Q: What chemical problem does this site pose?

A: The target, an IrrE N-terminal-like domain-containing protein from Actinomycetes, presents acidic side chains and exposed backbone beside hydrophobic patches. A binder must satisfy the polar groups while covering the greasy ones. Every structure and change in binding here is predicted, not measured.

Q: Take this target sequence: MLTLKNKGGETVGITLNQLYQIAENAELNIIETPLNDDEMGYYDDSTHTILLDNTLNDRQKKCTLAHELVHAKHHDSNHDKRTEARTIRETANWLIDPLEYATIEQLYEGNGTLMALELDITMQVLDDYQHILASRF

The starting antibody Fv, numbered sequentially along each chain, is: VH: EVQLQQSGPELVKPGASVKISCKASGYDITSSHMNWVKQSPEKSLEWIGEMVPKTGDTTYNQNFKAKATLTVDQSSSTAYMQLKSLTSEDSAVYYCARNKIFVSNGVQVVKNVWGTGTTVTVSS VL: DIQMTQSPASLSASVGATVTITCRTSENPHIVVAWYQQRQGKSPQLLVYATSDLVDGVPSRFSGSGSGTQYSLKINSLQSEDVARYYCQHLFRAPLTFGGGTQLEIK

In heavy-chain D28N + light-chain I31Y, D28 starts with no steady contact and I31 lies against target P34. Would binding get stronger?

A: Yes, it is predicted to, and this becomes the running best. Y31 still rests on P34, and N28 makes no steady contact. Shedding a negative charge may suit this acidic target, but neither mutation is tested alone.

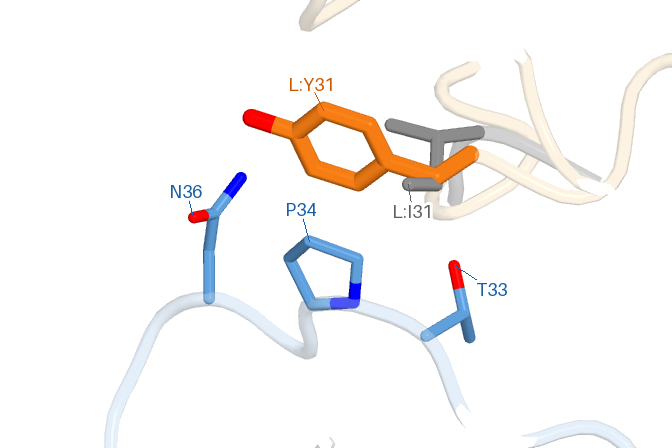
Light-chain I31Y by target T33, P34 and N36, with the old side chain gray, the new one orange and target residues blue. The close-ups each come from a single predicted structure, whose polar contacts are dashed; the text counts only contacts that most of the models share.

Q: Heavy-chain V103 rests on target Y20 and E32, and light-chain F92 on target Y42 and L51. Any benefit from heavy-chain V103P + light-chain F92K?

A: No predicted benefit or harm, so the running best stands. P103 adds target I30 and heavy-chain F102 gains packing, while K92 only grazes the target. Gains and losses may cancel.

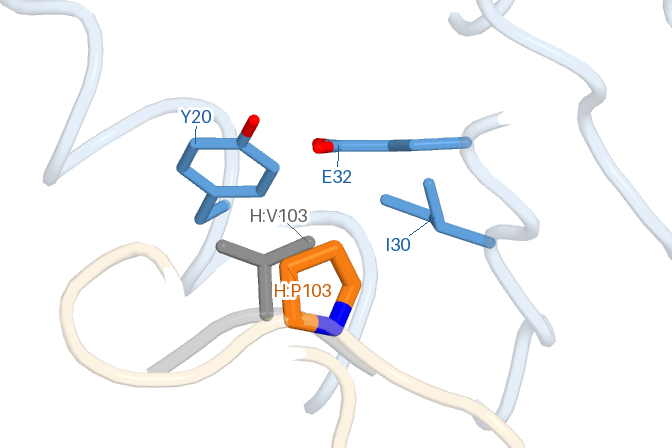
Heavy-chain V103P by target Y20, I30 and E32.

Q: Heavy-chain V103Y + light-chain Y31I replaces the valine on target Y20 and E32 and the tyrosine on target P34. Keep it or drop it?

A: Drop it; predicted binding suffers badly. The complex cannot be placed reliably. Tyrosine may be too bulky at 103, though reverting position 31 could contribute.

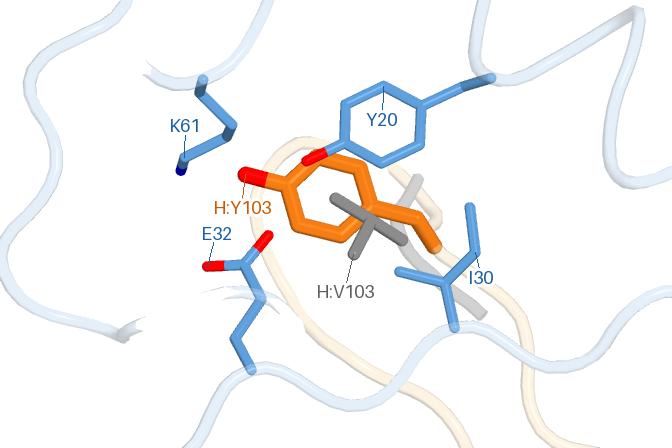
Heavy-chain V103Y by target Y20, I30, E32 and K61.

Q: Heavy-chain V52 sits against target E27 and H48, and light-chain Y31 against target P34. Does heavy-chain V52I + light-chain Y31I at least match the running best?

A: No, it is predicted to fall far short. Both isoleucines keep those partners, but hydrogen bonds from heavy-chain S32 to target E27 and heavy-chain E50 to target H48 disappear. The extra bulk at 52 may nudge its neighbours.

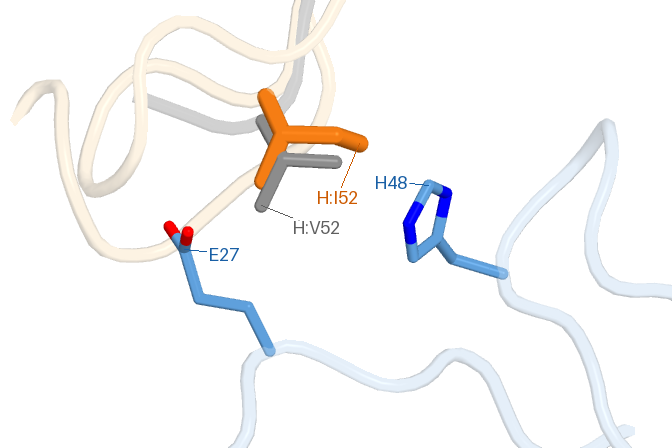
Heavy-chain V52I by target E27 and H48.

Q: Heavy-chain V52Y + light-chain T51N changes that same valine and a threonine with no steady contact. Does it gain or lose affinity?

A: It gains predicted affinity and becomes the running best. Y52 hydrogen-bonds to the backbone of target S46 and covers T47 and H48, while N51 makes no steady contact. The same two neighbouring hydrogen bonds vanish, but tyrosine may compensate with its own.

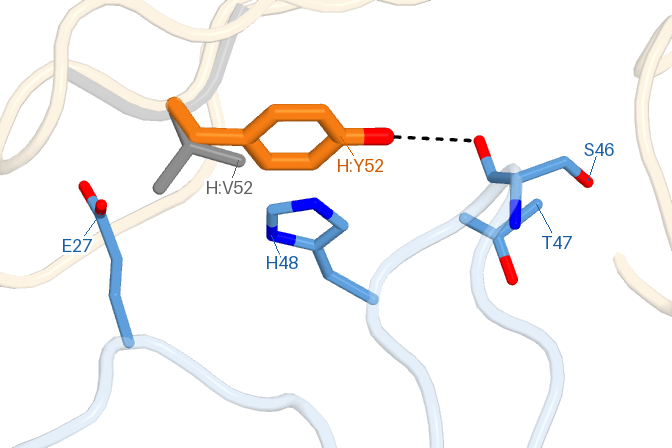
Heavy-chain V52Y by target E27, S46, T47 and H48.

Q: Heavy-chain H33 hydrogen-bonds to target N29 and the E27 backbone and leans on H48; light-chain R93 skims target D44, S46 and T47. Would heavy-chain H33T + light-chain R93K bind more strongly?

A: No, predicted binding weakens sharply, leaving no trustworthy arrangement of the complex. Threonine is probably too short to replace the histidine's bridging, although R93K may share the blame.

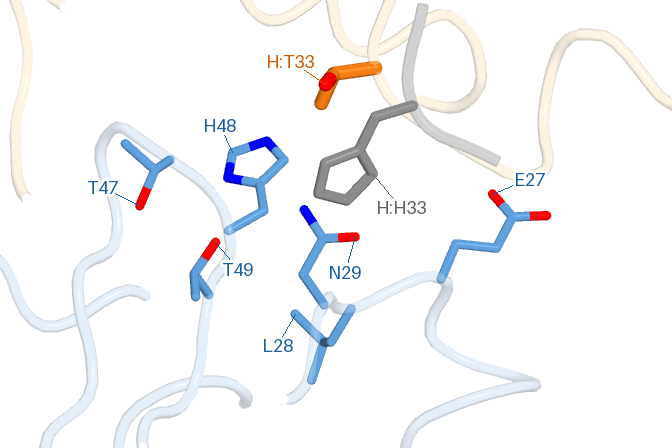
Heavy-chain H33T by target E27, N29 and H48.

Q: Heavy-chain T59 packs and hydrogen-bonds at target S46. Heavy-chain I101 hydrogen-bonds through its backbone to target N29 and I30 and rests on I31. Any benefit from heavy-chain T59N + I101W?

A: None; it is a predicted liability. The hydrogen bonds survive, but N59 stops packing against S46, and light-chain V32 leaves target L51. Tryptophan's bulk may shift the fit.

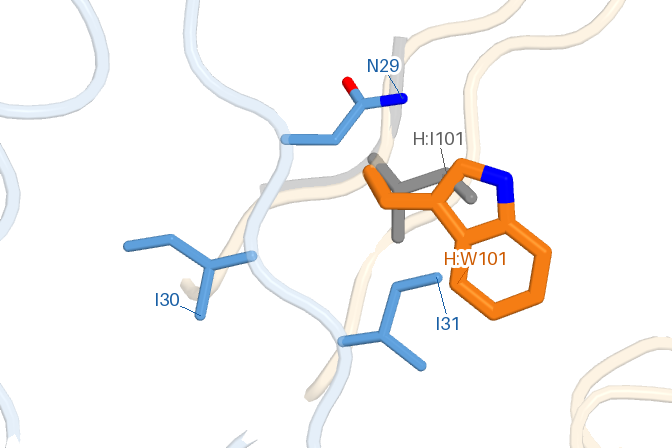
Heavy-chain I101W by target N29, I30 and I31.

Q: Heavy-chain N99 grazes target N29, and heavy-chain V103 meets target Y20 and E32. Light-chain P29 has no steady contact, and light-chain Y31 meets target P34. Would you keep heavy-chain N99L + V103I + light-chain P29K + Y31I?

A: Keep it as the running best; predicted binding improves. L99 and I103 retain their predecessors' contacts, K29 brushes target N36, and I31 has no steady partner. Light-chain H30 gives up a hydrogen bond to target T33 for one to E39, and packs against E39 and Y42. That repositioning may explain the gain, but no single mutation can be credited.

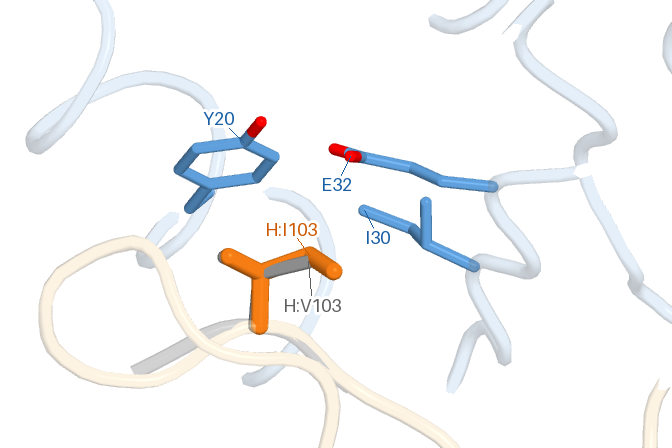
Heavy-chain V103I by target Y20, I30 and E32.

Q: Heavy-chain H33N + Y52L + F102R + I103T replaces, respectively, contacts with target E27, N29 and H48; S46 through H48; I30, faintly; and Y20 and E32. Is it at least as good as the running best?

A: No, it is predicted to be far weaker. N33 loses both hydrogen bonds, L52 cannot bond to S46, R102 makes only glancing contact, and T103 keeps just Y20. The losses probably add up.

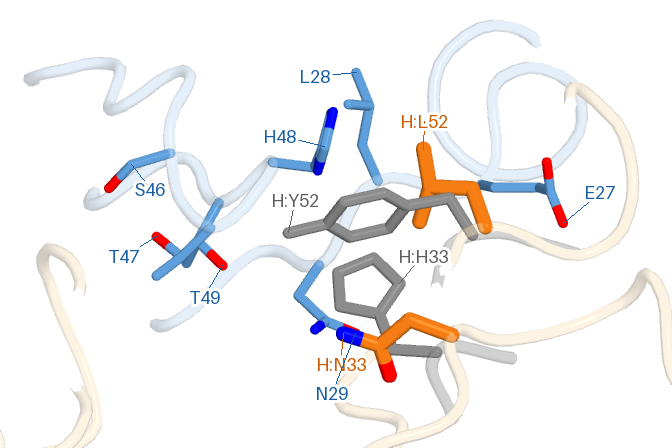
Heavy-chain H33N + Y52L by target E27, N29, S46 and H48.

Q: With heavy-chain Y52 on target S46 through H48 and heavy-chain I103 on target Y20 and E32, does heavy-chain Y52V + I103V lose or gain affinity?

A: Neither, by prediction, and the running best stays. V103 keeps both partners, V52 returns to target E27 and H48, and the hydrogen bonds from heavy-chain S32 and E50 reappear. This patch seems to accept either arrangement.

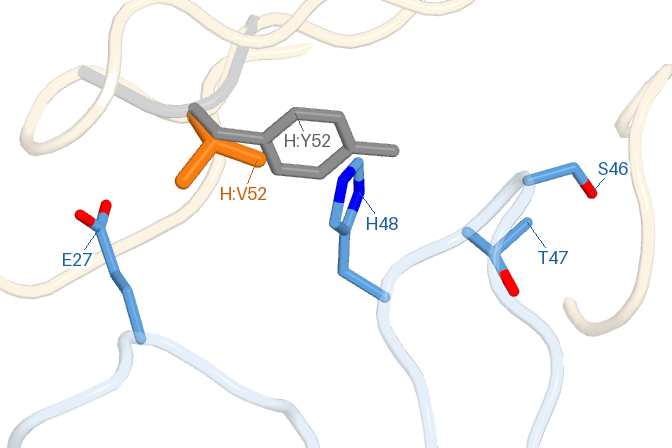
Heavy-chain Y52V by target E27, S46, T47 and H48.

Q: Heavy-chain H33 bridges target E27 and N29, while light-chain K29 brushes target N36. Would heavy-chain H33Y + light-chain K29L strengthen binding?

A: No, it is expected to weaken greatly. L29 still brushes N36. Y33 keeps the E27 backbone bond but loses target N29, and heavy-chain Y52 and K54 lose their bonds to target S46 and E27, respectively. The larger ring may displace its neighbours.

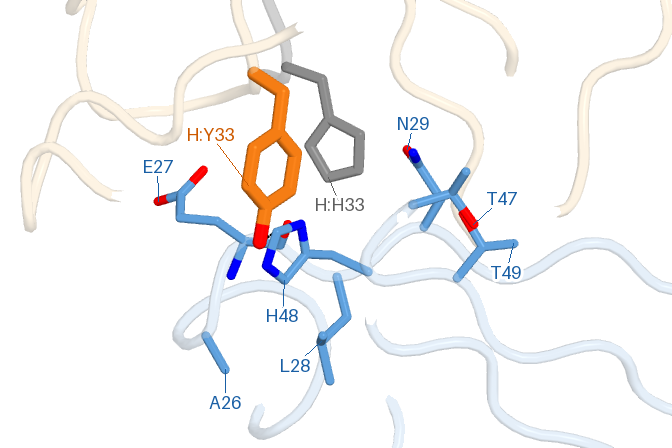
Heavy-chain H33Y by target E27, N29 and H48.

Q: Heavy-chain Y52 and I103 hold the contacts just described. Light-chain N51 skims target T33, and light-chain F92 now covers target Y42, D44, T49 and L51. Any benefit from heavy-chain Y52E + I103K + light-chain N51H + F92I?

A: None; predicted binding falls. I92 keeps its partners, H51 hydrogen-bonds to T33, and K103 forms a salt bridge with target E32. However, K103 also approaches target K61, and E52 sits near target E27. Those like charges may outweigh the new bonds.

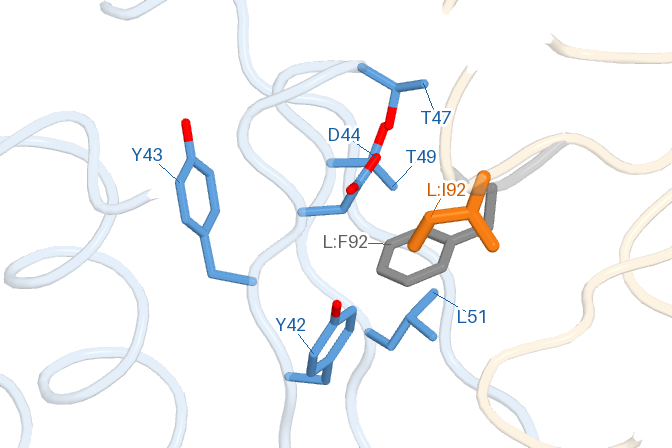
Light-chain F92I by target Y42, D44, T49 and L51.

Q: Heavy-chain H33N + L99F replaces the histidine bonded to target E27 and N29 and the leucine grazing N29. Keep or drop?

A: Drop it; computed binding suffers. Both new residues merely graze N29, and heavy-chain Y52 moves its hydrogen bond from target S46 to T47. Losing the histidine's bonds is again the likely cost.

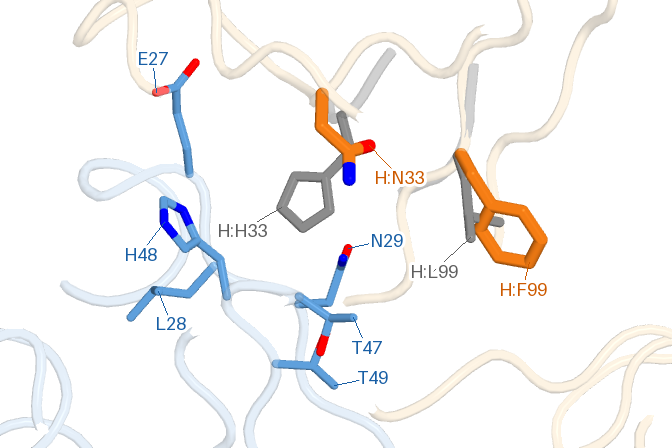
Heavy-chain H33N + L99F by target E27, N29 and H48.

Q: Heavy-chain I29 and T30 skim target E27. Light-chain H30 bonds to target E39 and covers Y42 and L51, and light-chain L96 rests on target T47. Does heavy-chain I29N + T30N + light-chain H30L + L96Y measure up to the running best?

A: No, the prediction falls far short and gives no dependable geometry. Leucine cannot replace the hydrogen bond to E39, and tyrosine may crowd T47, but the cause remains unresolved.

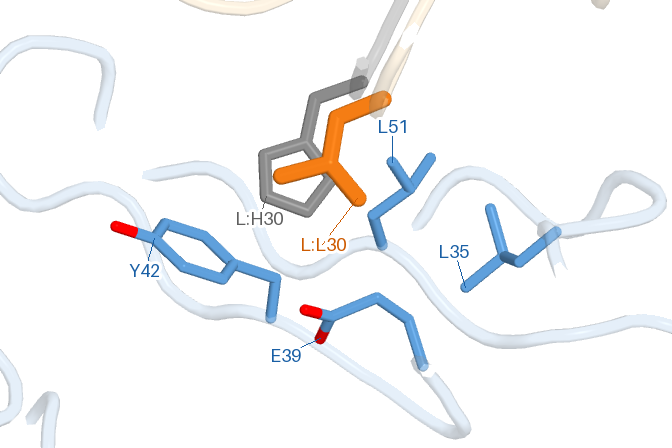
Light-chain H30L by target L35, E39, Y42 and L51.

Q: Heavy-chain Y52 bonds to target S46, and light-chain F92 spans target Y42, D44, T49 and L51. Does heavy-chain Y52I + light-chain F92W gain or lose affinity?

A: It loses predicted affinity. I52 trades S46 and T47 for target E27. W92 adds target Y43, but light-chain H30 lets go of target E39, perhaps displaced by the bigger ring.

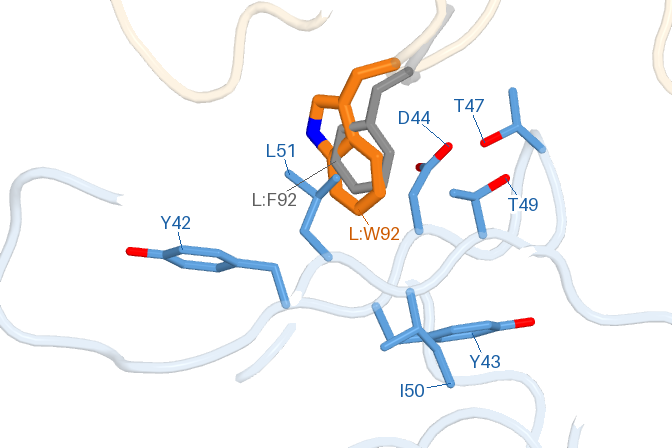
Light-chain F92W by target Y42, Y43, D44 and L51.

Q: Which design is best overall?

A: The one carrying heavy-chain D28N + V52Y + N99L + V103I and light-chain P29K + T51N, with light-chain I31 restored. It is predicted to bind far better than the start, with a confidently modelled interface.

Its sequence is: VH: EVQLQQSGPELVKPGASVKISCKASGYNITSSHMNWVKQSPEKSLEWIGEMYPKTGDTTYNQNFKAKATLTVDQSSSTAYMQLKSLTSEDSAVYYCARLKIFISNGVQVVKNVWGTGTTVTVSS VL: DIQMTQSPASLSASVGATVTITCRTSENKHIVVAWYQQRQGKSPQLLVYANSDLVDGVPSRFSGSGSGTQYSLKINSLQSEDVARYYCQHLFRAPLTFGGGTQLEIK

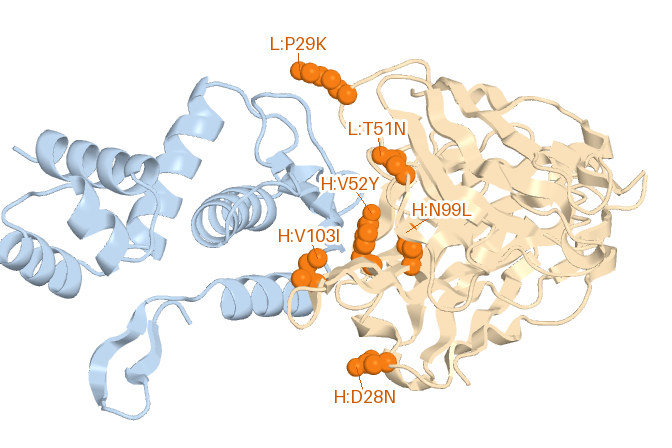
The final complex, with the target pale blue, the binder pale orange and side chains that differ from the start as orange spheres.

Q: What does this target want from a binder?

A: The predictions favor histidine at heavy-chain 33, bridging target E27 and N29; every mutant replacing it fares worse, though each carries other mutations. Heavy-chain 52 suits tyrosine or valine beside target H48, and heavy-chain 103 a compact hydrophobic side chain against target Y20 and E32. Around these, heavy-chain K100 forms a salt bridge with target E24, while heavy-chain K54, T59, I101 and Q108 hydrogen-bond to the target's backbone.

The favored design also has light-chain H30 bonding to target E39, light-chain V32 and F92 covering the patch around target L51, and light-chain R93, A94 and L96 lining target D44, S46 and T47. F92 appears replaceable, at least alongside heavy-chain V103P.

The predictions argue, tentatively, against isoleucine or leucine at heavy-chain 52, large rings at heavy-chain 101 or 103, and charges placed beside like charges. They favor added packing that leaves neighbouring hydrogen bonds intact or replaces those it breaks.